User: The target is argininosuccinate lyase from Tsuneonella, possibly just one domain of it: MRAKLACAPLALALITTPAMAEDWDFVLTNDTGKTVTQVELTPTGQAKWAAQRTEEGVPSEVKNGNDWTVHFDKAEGTCDYDVRLTFADKSTAVWTGLNVCDNAFAEFSYRNGNPVIVVDDD

The starting design is a 94-residue minibinder: VEIEKRKRLSEEERIALALAAMAALAAYQAAGGEDSELRSEFERLRREAIREERMEQARQTNERRKEEESGGGGSSSSSSSFFFFFFFFFLQNV

Folding the sequences together gives this model.
Amino acid sequence: MRAKLACAPLALALITTPAMAEDWDFVLTNDTGKTVTQVELTPTGQAKWAAQRTEEGVPSEVKNGNDWTVHFDKAEGTCDYDVRLTFADKSTAVWTGLNVCDNAFAEFSYRNGNPVIVVDDD
Amino acid sequence: VEIEKRKRLSEEERIALALAAMAALAAYQAAGGEDSELRSEFERLRREAIREERMEQARQTNERRKEEESGGGGSSSSSSSFFFFFFFFFLQNV
Repeated sequence: MRAKLACAPLALALITTPAMAEDWDFVLTNDTGKTVTQVELTPTGQAKWAAQRTEEGVPSEVKNGNDWTVHFDKAEGTCDYDVRLTFADKSTAVWTGLNVCDNAFAEFSYRNGNPVIVVDDD
Repeated sequence: VEIEKRKRLSEEERIALALAAMAALAAYQAAGGEDSELRSEFERLRREAIREERMEQARQTNERRKEEESGGGGSSSSSSSFFFFFFFFFLQNV
């Protein structure tokens, strides 16, 4: 006579991993030829645009040739970001595919009218 | 978008760039402060020197951040940051 093993109910503890946001930053140089008035970021492919943090000391305008530190809430484990700039003339442009984990510095520019991100070579 | 990689300047090259900016300022001032080509050369060198220093500061901050994640406790102590902070501050305010 074989005893039937009742399967213990698998108590699937719904462990919701907390969505952790990290206070993250990088230095951005404006080499676009225009004055930057707003910066927004989204993880690449997610069109979830959120403005950079506006803390005391973040400039309201960044003229061509100047840099500043971009602060934002970075999702844990997410390194590829798209960055949208708004300019003083109210136009916008997007630089895609910046790896913010590997690059503490980025320069946004154009080559032949195409957006280019310049980073350091290791 | 296209990712362009730029060669990092060594510490010696960053120092030379800052000194070149200072020399260009001195030449502009020695010419009476009205030579527009000397001013343009100074402004170009000044901008480049400031940019390179900000890039180096960002790298040091990122390295510190990575060390804290790994818990390594190592110290990367380069004493040159006081020198660059002084010249960066001076060039910023000229």

Where do they meet?

Advisor: All structures and binding outcomes here are computed predictions, not measurements. The binder's first strand pairs with the target's C-terminal stretch through backbone hydrogen bonds to I117, V119 and D121, while binder V1 nestles against target W95, T96, P115 and I117. The binder's second helix lies across target W24, V27, A104 and F105, its arginines pairing with nearby acidic residues.

User: What is the expected binding outcome of R47Y, in that helix?

Advisor: Probably unchanged binding. The arginine only grazes target G65 and N66, and tyrosine only grazes G65, so little seems to be at stake. The starting sequence remains the working design.

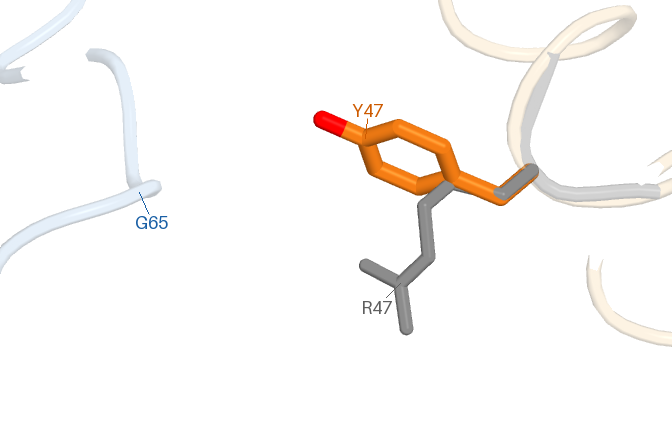
R47Y near target G65, with the old binder overlaid on the new pose, the old side chain gray, the new one orange and the target blue. In every panel, a dashed line is a polar contact in that particular model; the text counts only contacts that most of the models share.

User: Is the strand mutant E4L a tighter or looser binder than the working design?

Advisor: Neither; predicted affinity is about the same. Leucine trades a salt bridge with target R111 for packing against R111 and V116. The backbone bonds to target I117 and V119 survive, and may matter more.

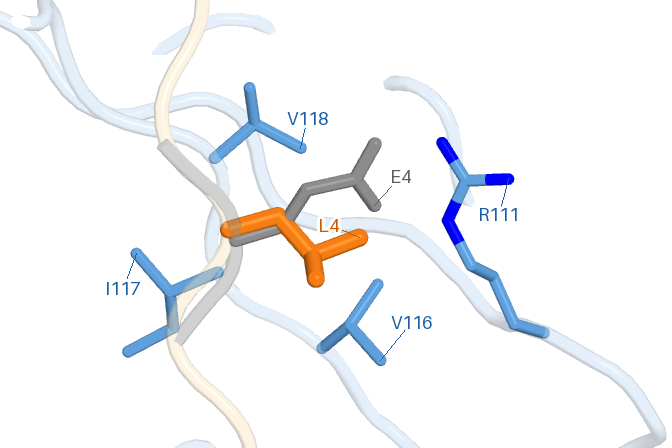
E4L beside target R111, V116, I117 and V118.

User: Would E2D bind more weakly or more strongly?

Advisor: Probably neither, in the model. The shorter aspartate loses touch with target V116 but keeps the strand's backbone bond to I117, suggesting that this side-chain contact is dispensable.

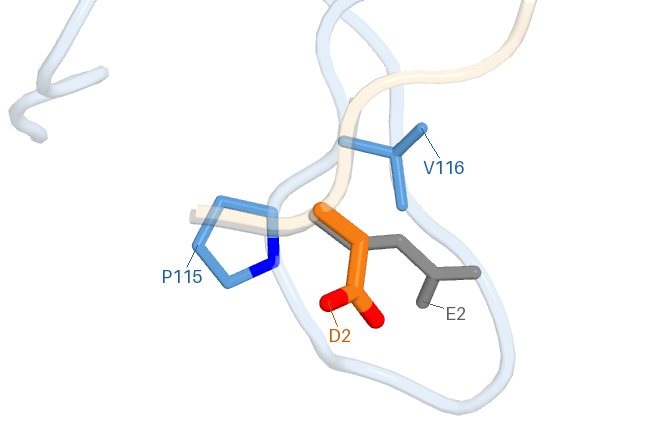
E2D near target P115 and V116.

User: Briefly: I3L and binding?

Advisor: No predicted effect. Leucine keeps this strand position against target I117 and also reaches V119. Both hydrophobic shapes appear to suit that nonpolar patch.

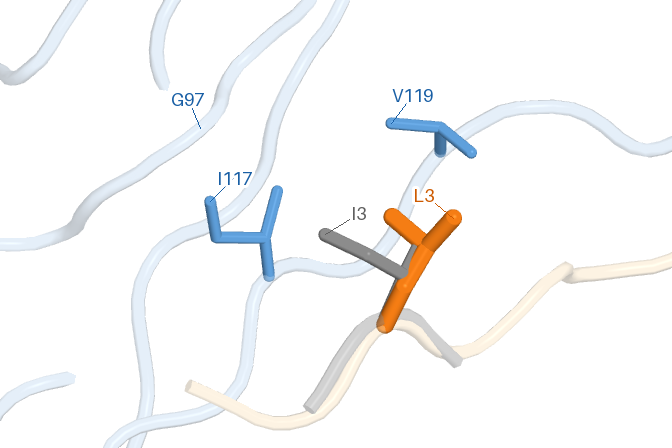
I3L with target G97, I117 and V119.

User: Suppose E2Y is introduced. What happens to binding?

Advisor: Little change is expected. Like glutamate, tyrosine rests on target V116 and bonds through its backbone to I117. The ring finds no new partner.

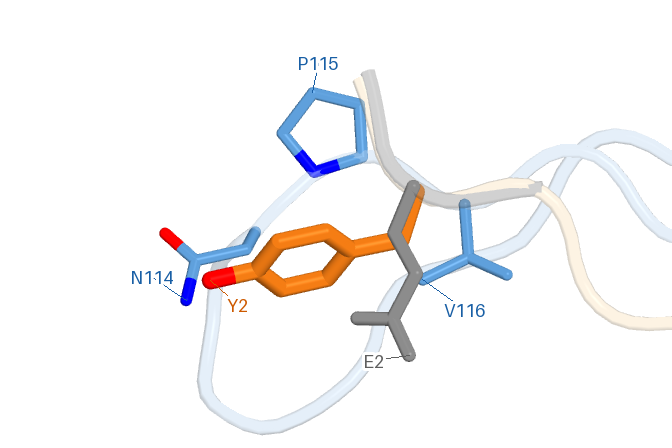
E2Y beside target N114, P115 and V116.

User: Say we put R6H into the strand. Gain, loss or no real change?

Advisor: No real change is predicted. Histidine gives up the salt bridge to target E107 and the contact with V118, but retains the backbone bonds to V119 and D121, which seem to be enough.

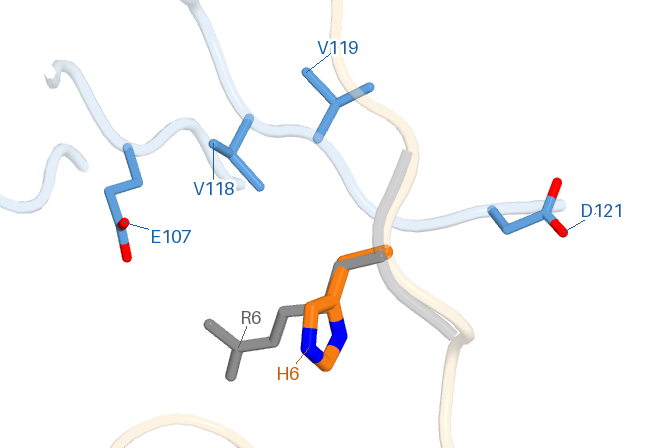
R6H with target E107, V118, V119 and D121.

User: What is the expected outcome of T61H, in the second helix?

Advisor: Greatly improved binding, by prediction. Threonine has no steady partner, whereas histidine lies against target D23, W24 and D25 and hydrogen-bonds to the D23 backbone. Its longer, polar side chain plausibly anchors this part of the helix. Elsewhere, binder R6 and R51 lose their salt bridges to target E107, and R6 gains one with target D120. This mutant becomes the working design.

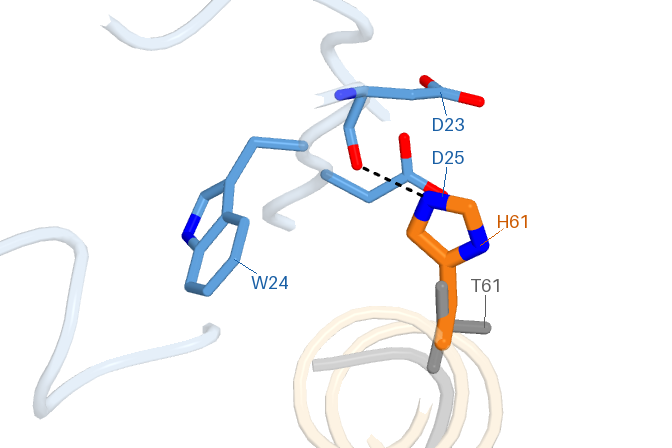
T61H with target D23, W24 and D25, the old binder overlaid on the new pose.

User: Relative to that working design, is E4P tighter or looser?

Advisor: Looser, as modelled. Proline has no amide hydrogen to donate, and the backbone bond to target I117 disappears, along with the R111 salt bridge. Binder V1 also loses much of its packing. Since E4L sheds the same bridge harmlessly, disrupted strand pairing is the likelier cause.

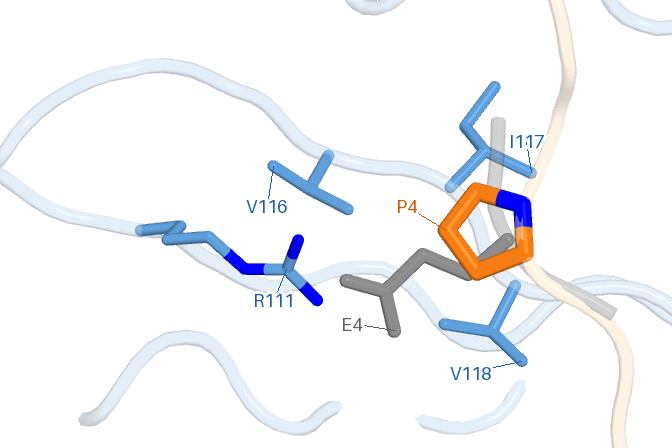
E4P beside target R111, V116, I117 and V118.

User: Would R6P bind more weakly or more strongly?

Advisor: Far more weakly, the prediction says. Arginine lies against target F105 and V118, pairs with D120, and makes backbone bonds to V119 and D121. Proline merely brushes target D102, N103 and V119. Histidine keeps those backbone bonds and is tolerated, so their loss probably explains much of the damage.

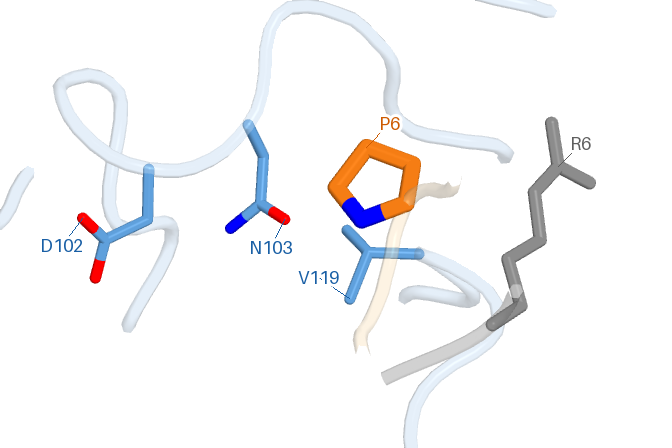
R6P near target D102, N103 and V119, the old binder overlaid on the new pose.

User: In short, what does R8K do to binding?

Advisor: Essentially nothing, by prediction. In the loop after the binder's strand, either positive side chain leans on the acidic target residue D120.

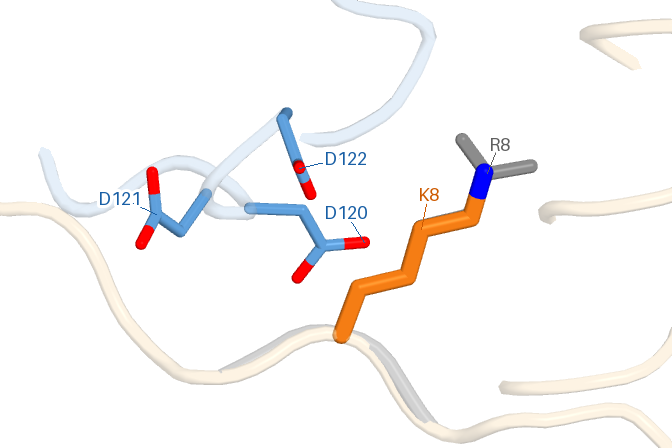
R8K with target D120, D121 and D122.

User: Suppose the second helix carries K66R. What happens?

Advisor: Modelled binding hardly changes. Lysine rests against target W24, while arginine only skims W24 and C101, so this contact seems to contribute little.

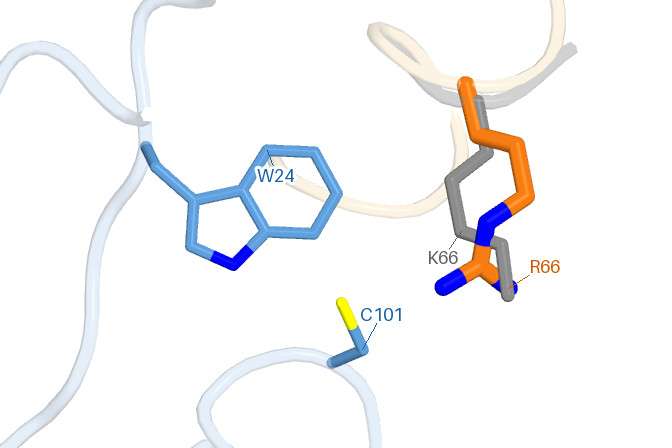
K66R near target W24 and C101.

User: Say we make the swap K5Y. Gain, loss or neither?

Advisor: Neither is predicted. Tyrosine keeps lysine's contact with target D121 and adds V119, but the extra packing along the strand brings no evident benefit.

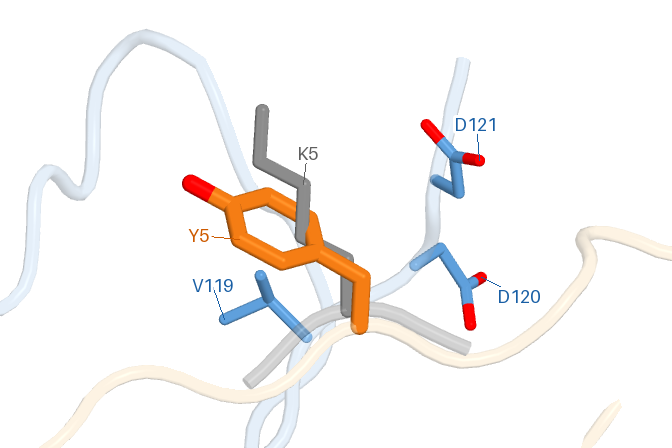
K5Y beside target V119, D120 and D121.

User: What outcome is expected for V1T, at the binder's N-terminus?

Advisor: Diminished binding is predicted. Threonine keeps valine's contacts with target W95, T96, P115 and I117, and even adds hydrogen bonding to T96. In this largely nonpolar nook, those bonds may not repay the cost of stripping water from a hydroxyl.

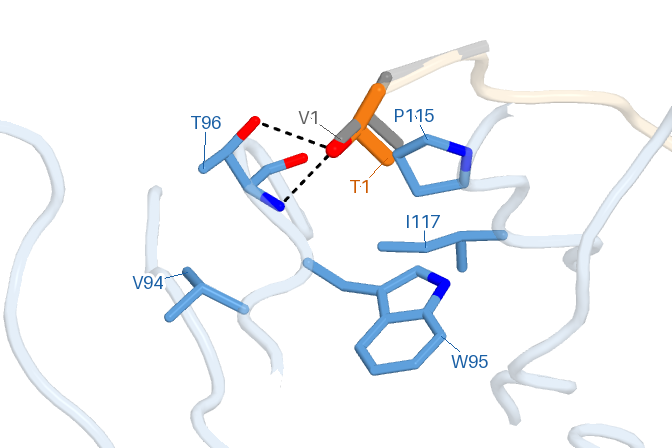
V1T among target V94, W95, T96, P115 and I117.

User: Is E4R tighter or looser than the working design?

Advisor: Neither; computed affinity roughly matches. The salt bridge with target R111 gives way to two neighbouring positive charges, yet the backbone bonds to I117 and V119 hold. Tolerance of a charge reversal again suggests that the backbone does the work here.

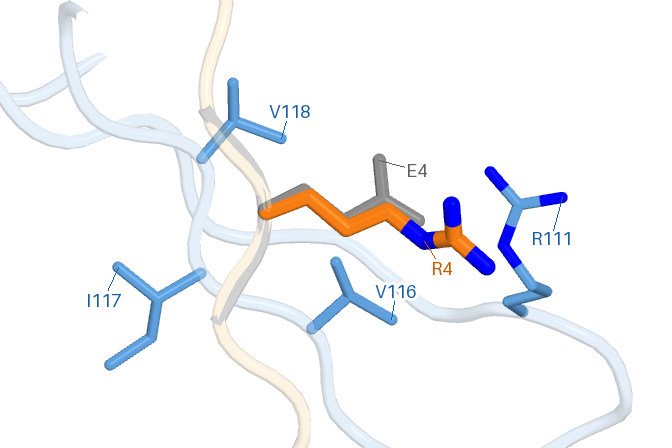
E4R beside target R111, V116, I117 and V118.

User: Would A58Y, in the second helix, make binding weaker or stronger?

Advisor: Much weaker, according to the model. Alanine sits against target D25, whereas tyrosine lies on V27, A104 and F105, and binder R6 loses its own contact with target F105. The ring may be too bulky for the helix to keep its close fit.

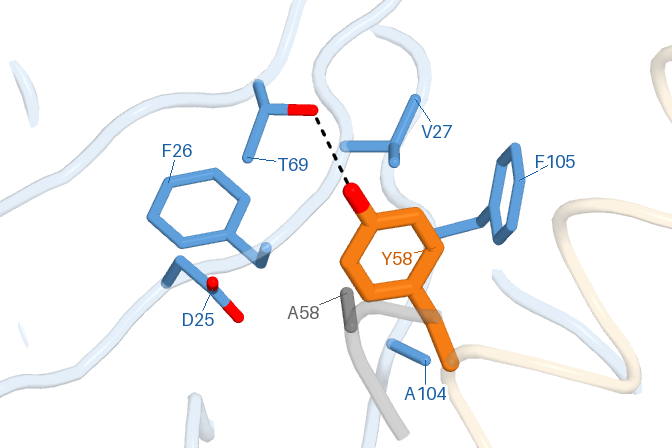
A58Y with target D25, V27, A104 and F105.

User: Briefly: N62L and binding?

Advisor: It is predicted to impair it. On the helix, asparagine touches target W24 and hydrogen-bonds to the D25 backbone. Leucine's side chain cannot make that bond and instead meets target C101 through A104, apparently a poor exchange for a polar anchor.

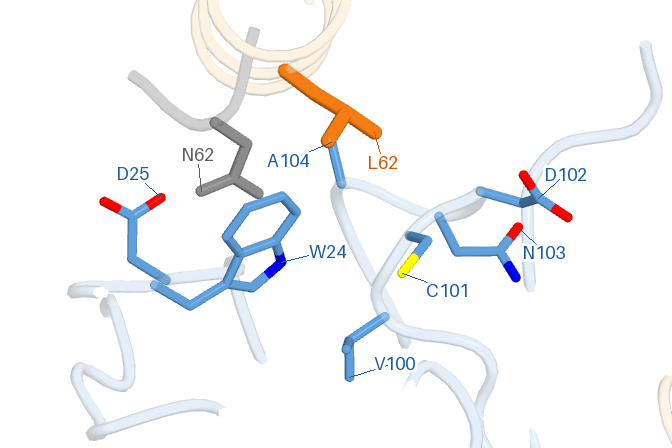
N62L with target W24, D25 and V100 through A104.

User: Suppose M55V goes into the same helix. What happens to binding?

Advisor: It is expected to improve. Valine keeps methionine's contacts with target V27 and F105 and adds A104. A compact, less flexible side chain may fit this hydrophobic patch at lower cost. Binder K5 also gains contact with target V119, and binder R65 a salt bridge with target D23. The swap joins T61H in the working design.

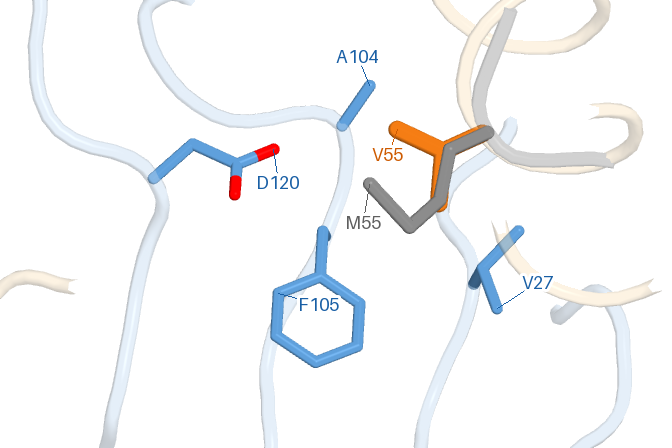
M55V with target V27, A104, F105 and D120.

User: Say we add E4P to this version. Gain, loss or no real change?

Advisor: A predicted loss. Proline keeps the backbone bond to target V119 but again forfeits the one to I117 and the R111 salt bridge. Binder V1 loses target W95, T96 and P115, as though the strand's end frays.

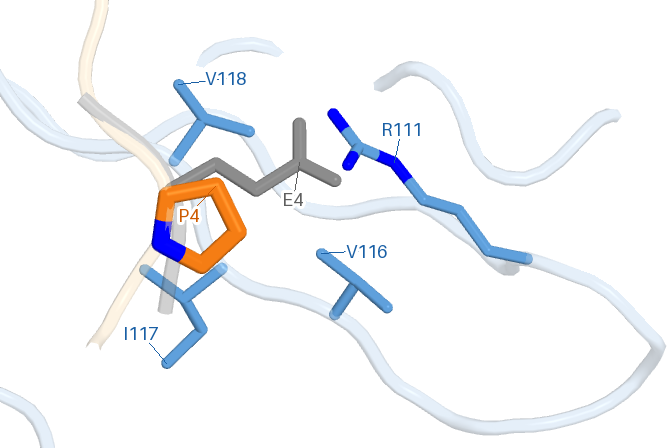
E4P in the M55V background, beside target R111, V116, I117 and V118.

User: Which design comes out best overall?

Advisor: The one carrying T61H and M55V, predicted to bind far better than the start, with a confidently modelled interface: VEIEKRKRLSEEERIALALAAMAALAAYQAAGGEDSELRSEFERLRREAIREERVEQARQHNERRKEEESGGGGSSSSSSSFFFFFFFFFLQNV

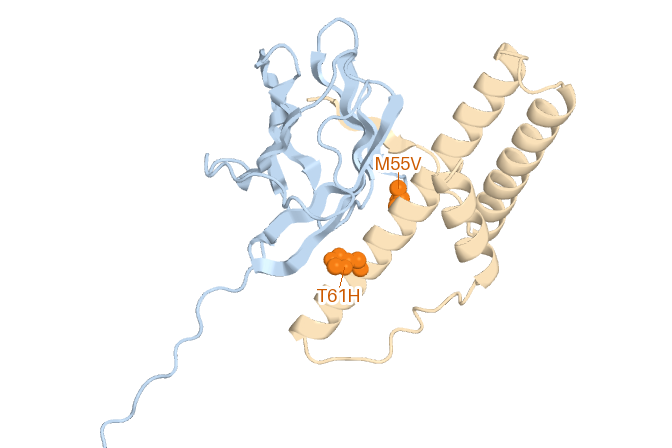
The final complex, with the target pale blue, the binder pale orange and the changed side chains H61 and V55 as orange spheres.

User: What does this target want from a binder?

Advisor: The predictions favor an unbroken strand whose positions 2, 4 and 6 pair with the target backbone from P115 to D121. Side chains along it can vary, while position 1 prefers nonpolar valine to threonine.

On the binder's helix, they favor a compact hydrophobic residue at 55 against target V27, A104 and F105, a small one at 58, and polar side chains, H61 and N62, that hydrogen-bond to the target backbone at D23 and D25. Binder R54, R59 and R65 pair with target acids, though no swap tests their worth.

They argue against proline at binder position 4 or 6, a bulky ring at 58, and trading the hydrogen bond at 62 for hydrophobic contact.